# A Minibinder on the Surface of Ribonuclease P Protein

Let's begin with the surface our binder covers. It is mostly helical, with a run of arginines, a couple of histidines, and a small nonpolar patch of phenylalanine and alanine. It belongs to the protein component of ribonuclease P from Actinomycetes.

Here is the target: MLPRVNRMQRSADFRRAARGGSRESSATLVVDAVATDPGDPVRVGFIVSRAVGNAVVRNRVRRRLRHAVRPHLGQLGHSLVVRARPLAAAADFASLAQDLHRCLSRIDGLRA

And here is the starting binder, 87 residues long: MTEKEKAIDFLEKFGGTSSPKERLELVREFKRKLLKASKNIQRAKDTIDYLVSIVKYAESEAVMKEELRDFLLEFGISPEYIDKVLQ

Folding the sequences together gives this model.
Amino acid sequence: MLPRVNRMQRSADFRRAARGGSRESSATLVVDAVATDPGDPVRVGFIVSRAVGNAVVRNRVRRRLRHAVRPHLGQLGHSLVVRARPLAAAADFASLAQDLHRCLSRIDGLRA
Amino acid sequence: MTEKEKAIDFLEKFGGTSSPKERLELVREFKRKLLKASKNIQRAKDTIDYLVSIVKYAESEAVMKEELRDFLLEFGISPEYIDKVLQ
């Protein structure tokens, strides 16, 4: 589980990231980064749709993504929405982590 | 020890305890051993840090076993043996 203060919960935040954020893609993931209000902690949301698989597969992918993001939290200057692409269903953890790292390294100004 | 031998040693010790504290110590020791010897440091680090995270944040026993099984297969340990030890 991510710390509660770092969980993105409001649908408006997801929409703001999708519409106005910086976007980077990889084989397994799409990452949208969006500015966090001054003084607020960064928040991370996850989108794992039916295209990824059944509920068991989606829960596994969501869990793996939470663990992949957690070591980055102290270094983020922006909130993130991490969307799993269908290939995430078959990816091992190291591949997901590598794709996440690649996306994050391409987003300018992401580090705090 | 080869990476497979280190993984088998870890598996047997991990399966021999249900203590969250002991399990975290075991995974951290395994991480130290593998990172000293690893030639592909980034992939090894990502994989082992995931195991540390699963244990540290107390995922359910079922989740822990599933993810350990998936990870340990990469070392060439038979799935039947992993399942037997983690029963």

Nobody has measured binding here; every structure and outcome is a computed prediction.

Helix 3 of the binder initially lies against target His67, Phe93 and Ala94, while helix 4 offers acidic side chains to target Arg63 and Arg64. We'll follow a ranked series of variants, comparing each with the parent, meaning the best design so far.

## Alanine in place of Ser53

Introduced into the parent, alanine in place of Ser53 produces a loss in predicted binding. This helix 3 serine touches target His67 and hydrogen bonds to it. The variant has no reliable placement, perhaps because alanine lacks the hydroxyl for that bond.

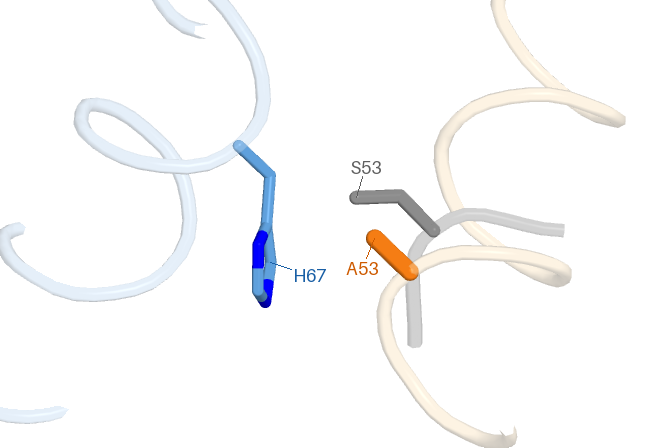
Alanine (orange) in place of binder Ser53 (gray), with target His67 (blue). The close-ups each come from a single predicted structure, whose polar contacts are dashed; the description keeps to bonds found in a majority of the models.

## Isoleucine in place of Tyr50

With isoleucine in place of Tyr50, the binder is expected to hold more loosely. The tyrosine, on helix 3, rests against target Arg64, His67 and Phe93. A shorter, branched side chain probably cannot span them, though the variant's position is uncertain.

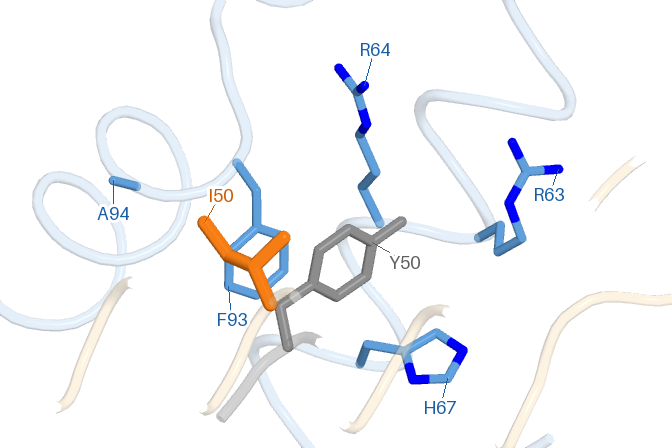
Isoleucine in place of binder Tyr50, overlaid on the parent's pose, near target Arg64, His67 and Phe93.

## Leucine in place of Glu59

For leucine in place of Glu59, predicted affinity is lower than the parent's. This loop glutamate only grazes target Met1, and the variant cannot be placed with confidence. So faint a contact doesn't explain the loss.

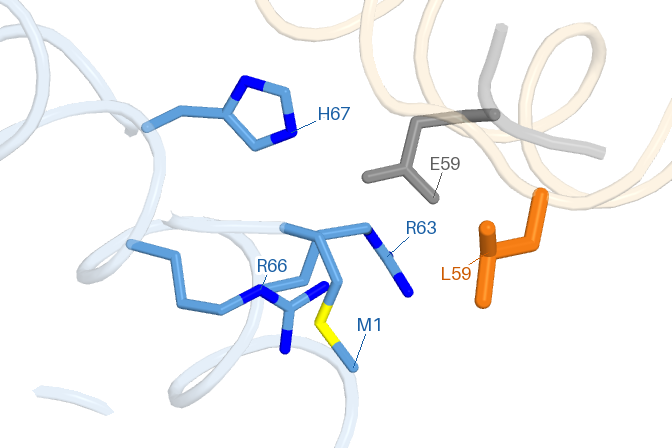
Leucine in place of binder Glu59, overlaid on the parent's pose, near target Met1, Arg63, Arg66 and His67.

## Tryptophan in place of Arg43

Putting tryptophan in place of Arg43 weakens computed binding. From helix 3, the arginine forms a salt bridge with target Asp92 and leans on Ala94. No dependable pose emerges with tryptophan, whose bulk or lack of charge may be responsible.

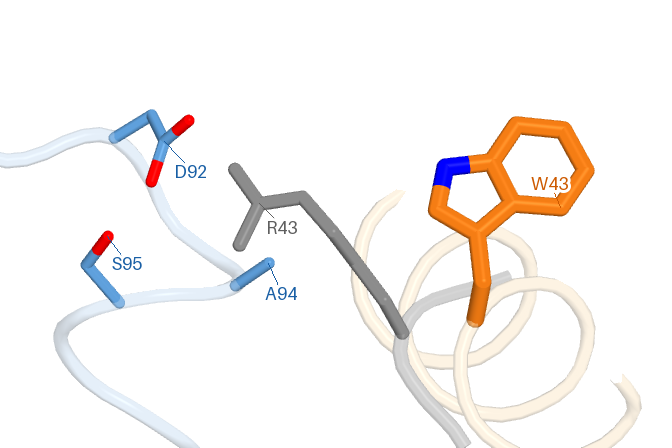
Tryptophan in place of binder Arg43, overlaid on the parent's pose, near target Asp92, Ala94 and Ser95.

## Asparagine in place of Ile54

Once asparagine stands in place of Ile54, the modelled grip loosens. The isoleucine, on helix 3, merely brushes target His67, and the variant's pose is unclear. Contacts tell us little, although asparagine generally suits helices poorly.

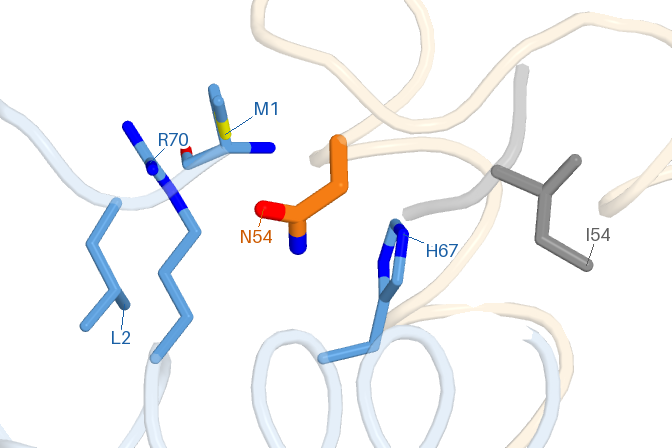
Asparagine in place of binder Ile54, overlaid on the parent's pose, near target Met1, Leu2, His67 and Arg70.

## Asparagine in place of Asp46

The variant with asparagine in place of Asp46 has lower predicted affinity. This helix 3 aspartate sits against target Ala94 and Ala97. Asparagine is nearly the same size, yet gives no trustworthy pose, and those contacts don't say why.

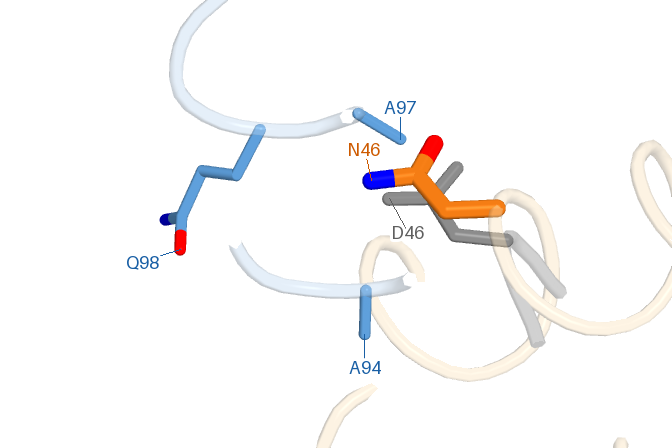
Asparagine in place of binder Asp46, with target Ala94, Ala97 and Gln98.

## Leucine in place of Glu67

Over on helix 4, leucine in place of Glu67 brings a loss in predicted binding. The glutamate makes a salt bridge with target Arg63. Leucine has no charge to offer, which may be why its complex is poorly defined.

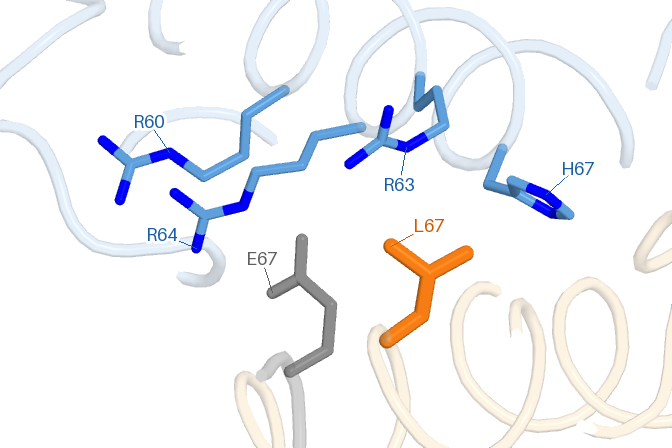
Leucine in place of binder Glu67, with target Arg60, Arg63, Arg64 and His67.

## Phenylalanine in place of Glu67

With phenylalanine in place of Glu67, the binder is predicted to bind more loosely. An aromatic ring can stack against arginine, but no convincing pose appears here. Apparently the ring cannot replace the salt bridge to target Arg63.

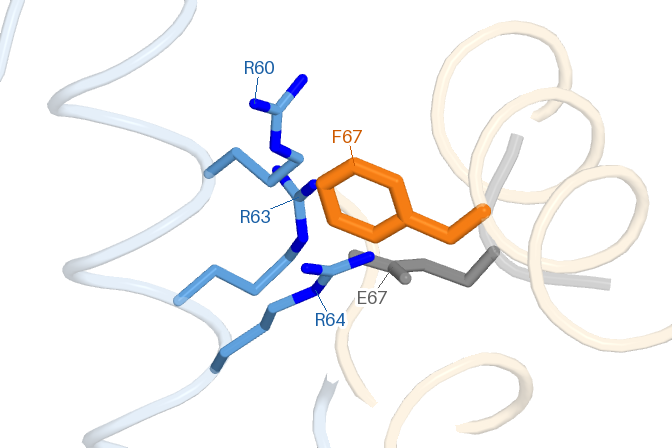
Phenylalanine in place of binder Glu67, overlaid on the parent's pose, near target Arg60, Arg63 and Arg64.

## Alanine in place of Val63

For alanine in place of Val63, computed affinity is similar to the parent's. The valine, on helix 4, hardly reaches target Arg63, and alanine makes no lasting contact, so there seems little to lose. The starting design remains our parent.

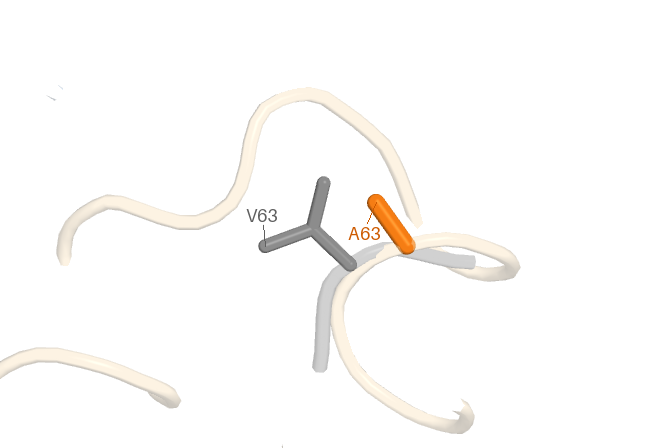
Alanine in place of binder Val63, with the parent overlaid on the new pose and no target residue near enough to draw.

## Aspartate in place of Glu67

Introduced into the parent, aspartate in place of Glu67 produces a large gain in predicted binding. Aspartate keeps the salt bridge to target Arg63, packs against that residue, and adds a hydrogen bond to target His67. The same charge on a shorter side chain plausibly allows a closer fit.

Elsewhere, binder Gln42 and Asp46 gain hydrogen bonds to target His101, with Gln42 also packing against it. Binder Arg43 loses its bridge to target Asp92, and binder Tyr50 leaves target Arg64. This variant becomes the parent.

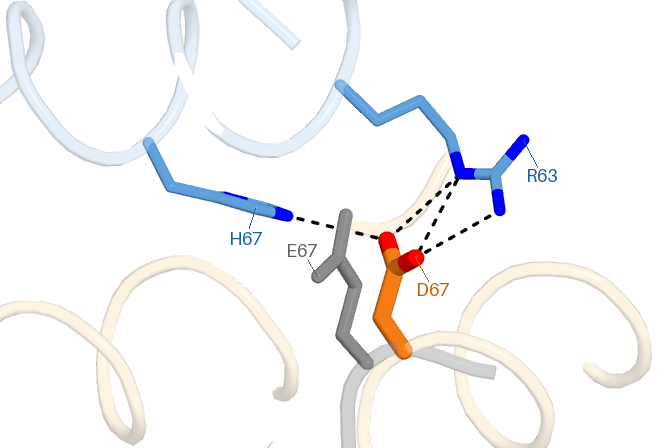
Aspartate in place of binder Glu67, with the old binder overlaid on the new pose, near target Arg63 and His67.

## Tryptophan in place of Tyr50

Once tryptophan stands in place of Tyr50, the binder is predicted to bind far more tightly. In this parent, tyrosine touches target His67 and Phe93. Tryptophan keeps both and reaches Arg64 too, suggesting that its broader ring covers this surface better.

Binder Glu59 also gains a salt bridge to target Arg7, while binder Gln42 stops packing against target His101 and binder Asp70 loses a bridge to target Arg60. We carry Trp50 forward alongside Asp67.

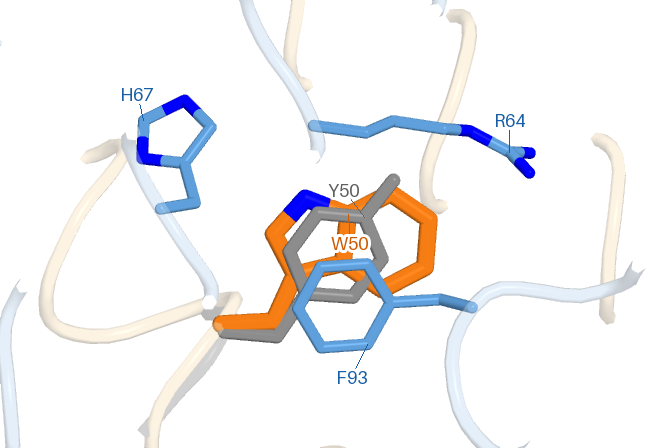
Tryptophan in place of binder Tyr50, with target Arg64, His67 and Phe93.

## Tyrosine in place of Glu74

For tyrosine in place of Glu74, predicted affinity is far lower. This helix 4 glutamate lies against a like charge, target Asp92. But it also bridges to target Arg64, touches Phe93 and hydrogen bonds to its backbone. Those interactions seem to outweigh any repulsion, and tyrosine yields no reliable pose.

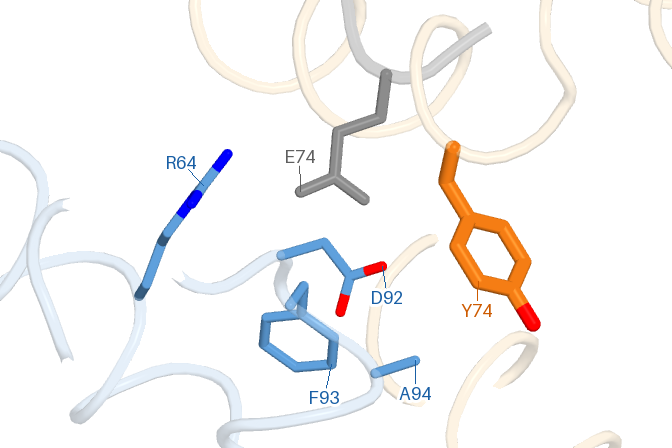
Tyrosine in place of binder Glu74, with target Arg64, Asp92, Phe93 and Ala94.

## Leucine in place of Glu66

Putting leucine in place of Glu66 causes a large loss in computed binding. This helix 4 glutamate pairs with target Arg63, and without it the docking is uncertain. Binder Asp67 alone may not satisfy that arginine.

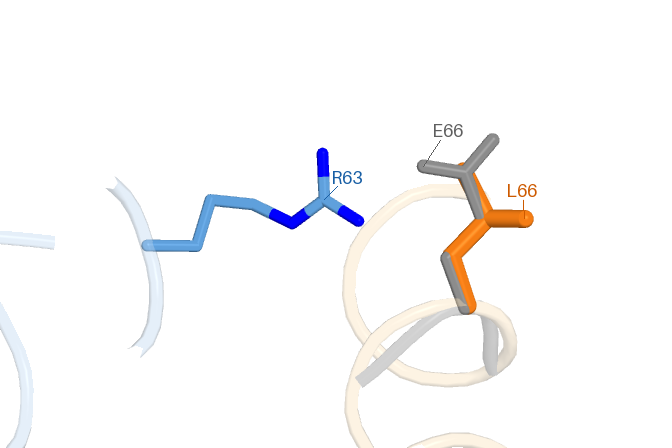
Leucine in place of binder Glu66, overlaid on the parent's pose, near target Arg63.

## Lysine in place of Glu59

With lysine in place of Glu59, the modelled hold is far looser. By now the loop glutamate rests on target Met1 and bridges to Arg7. Reversing its charge likely turns attraction into repulsion, though we have no firm pose to inspect.

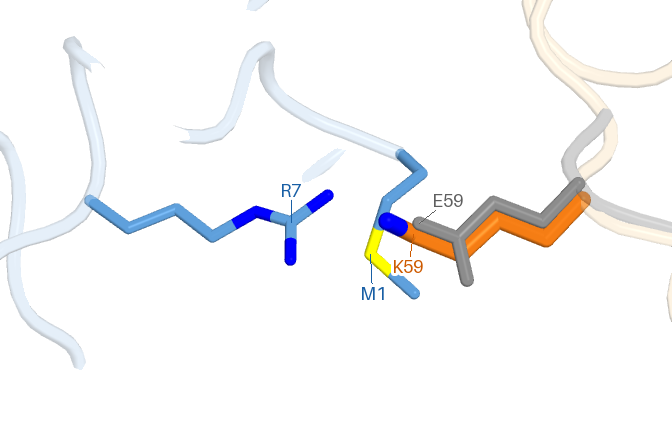
Lysine in place of binder Glu59, overlaid on the parent's pose, near target Met1 and Arg7.

## Isoleucine in place of Trp50

The variant with isoleucine in place of Trp50 has much lower predicted affinity. Isoleucine keeps target Phe93 and picks up Ala97, but gives up Arg64 and His67. The binder shifts, and its Glu59 loses the bridge to target Arg7. So the ring may help position the whole binder.

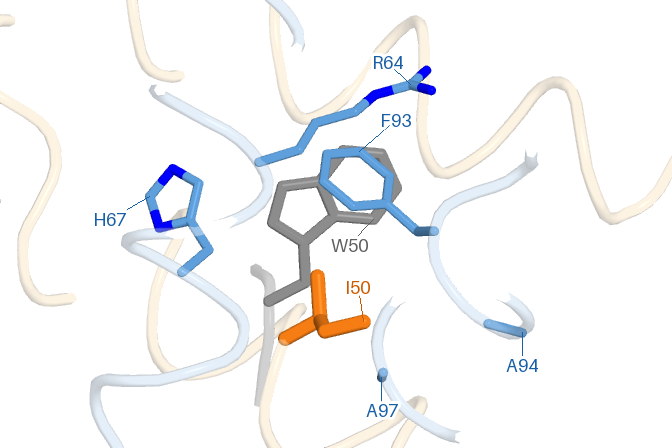
Isoleucine in place of binder Trp50, with target Arg64, His67, Phe93, Ala94 and Ala97.

## Glutamate in place of Trp50

Introduced into the parent, glutamate in place of Trp50 sharply reduces predicted binding. The ring that lies against target Arg64, His67 and Phe93 is gone, and no clear pose remains. Even beside an arginine, this spot appears to need breadth more than charge.

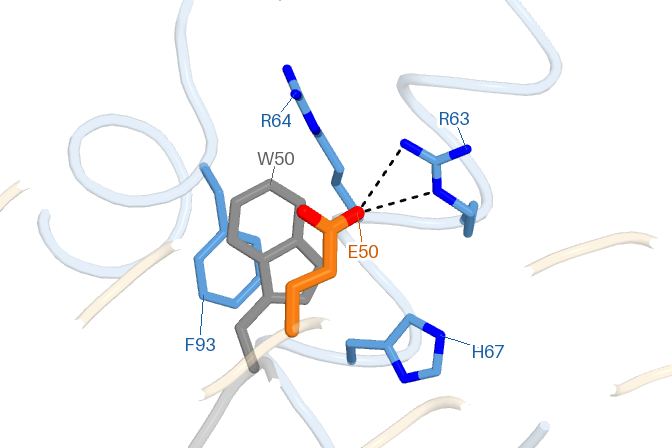
Glutamate in place of binder Trp50, with target Arg63, Arg64, His67 and Phe93.

## Glutamine in place of Glu59

Once glutamine stands in place of Glu59, binding is expected to be much looser. The contacts with target Met1 and Arg7 disappear, and nothing steady replaces them. Since glutamine has nearly glutamate's shape, the negative charge is probably what matters.

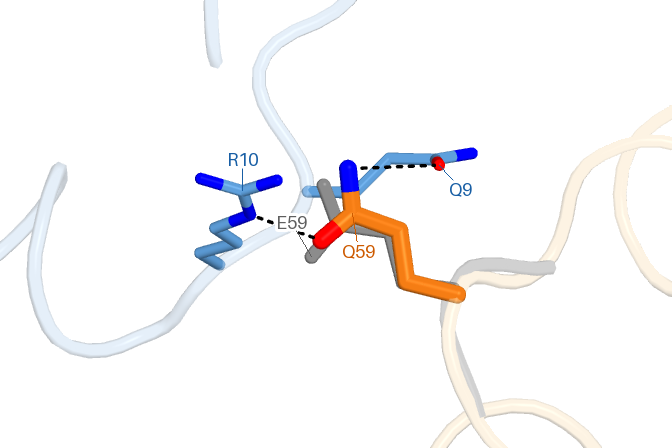
Glutamine in place of binder Glu59, with the parent overlaid on the new pose, near target Gln9 and Arg10.

## Tryptophan in place of Ser53

For tryptophan in place of Ser53, computed affinity falls far below the parent's. Serine fits against target His67 and hydrogen bonds to it, whereas the variant has no credible placement. The large ring may crowd the site as well as removing the hydroxyl.

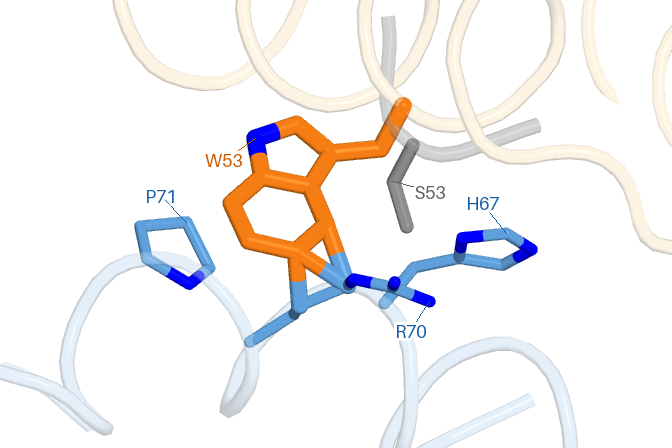
Tryptophan in place of binder Ser53, with target His67, Arg70 and Pro71.

## Phenylalanine in place of Asp46

Putting phenylalanine in place of Asp46 produces a gain in predicted binding. In this parent, aspartate touches only target Ala97. Phenylalanine spreads across target Ala94, Ala97, Gln98 and His101, and binder Arg43 gains a hydrogen bond to target Ser95. The small alanines presumably leave a nonpolar shelf for the ring. We keep this edit.

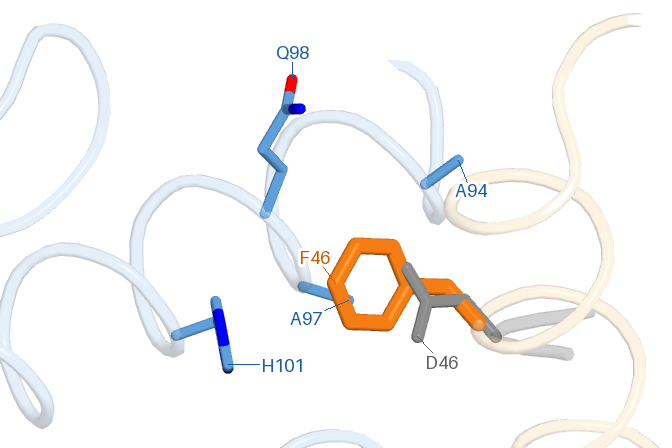
Phenylalanine in place of binder Asp46, with target Ala94, Ala97, Gln98 and His101.

## Phe46, Trp50 and Asp67 together

The best design of the series carries these three edits, and its predicted binding is far better than that of the start, with a confidently modelled interface.

Here is its sequence: MTEKEKAIDFLEKFGGTSSPKERLELVREFKRKLLKASKNIQRAKFTIDWLVSIVKYAESEAVMKEDLRDFLLEFGISPEYIDKVLQ

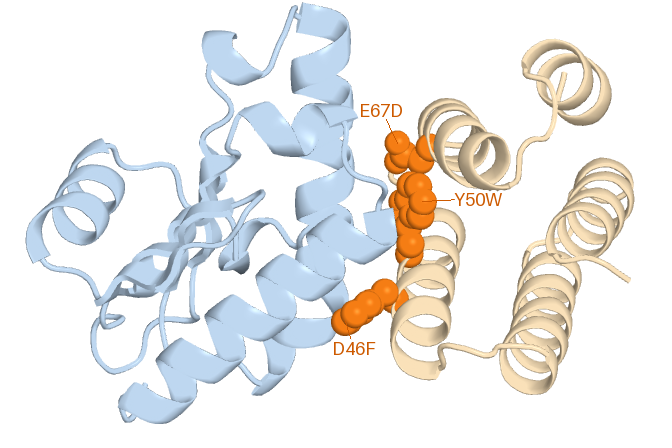
The whole final complex, with the target pale blue, the binder pale orange, and the side chains that differ from the start as orange spheres.

So what does this target want from a binder? On helix 3, the predictions favor aromatic rings at two particular places: tryptophan at 50, across target Arg64, His67 and Phe93, and phenylalanine at 46, over target Ala94 and Ala97. They favor a small hydrogen bonding serine at 53, facing target His67, and they prefer binder Arg43 and Ile54 to the one alternative tried for each.

Opposite the target's arginines, the predictions favor acids. Binder Glu66 and Asp67 pair with target Arg63, binder Glu74 with target Arg64, and binder Glu59 with target Arg7. Binder Asp70 also meets target Arg64, though no trial tests it. Length matters as well as charge, since at binder position 67 aspartate fares far better than glutamate.

The predictions argue against neutral replacements at binder positions 59, 66, 67 and 74, and against a positive charge at 59. They also disfavor giving up the ring at 50, alanine at 53, asparagine at 46 or 54, and tryptophan at 43 or 53. The binder they favor lays rings on the target's open packing surfaces and surrounds them with acids that reach its arginines.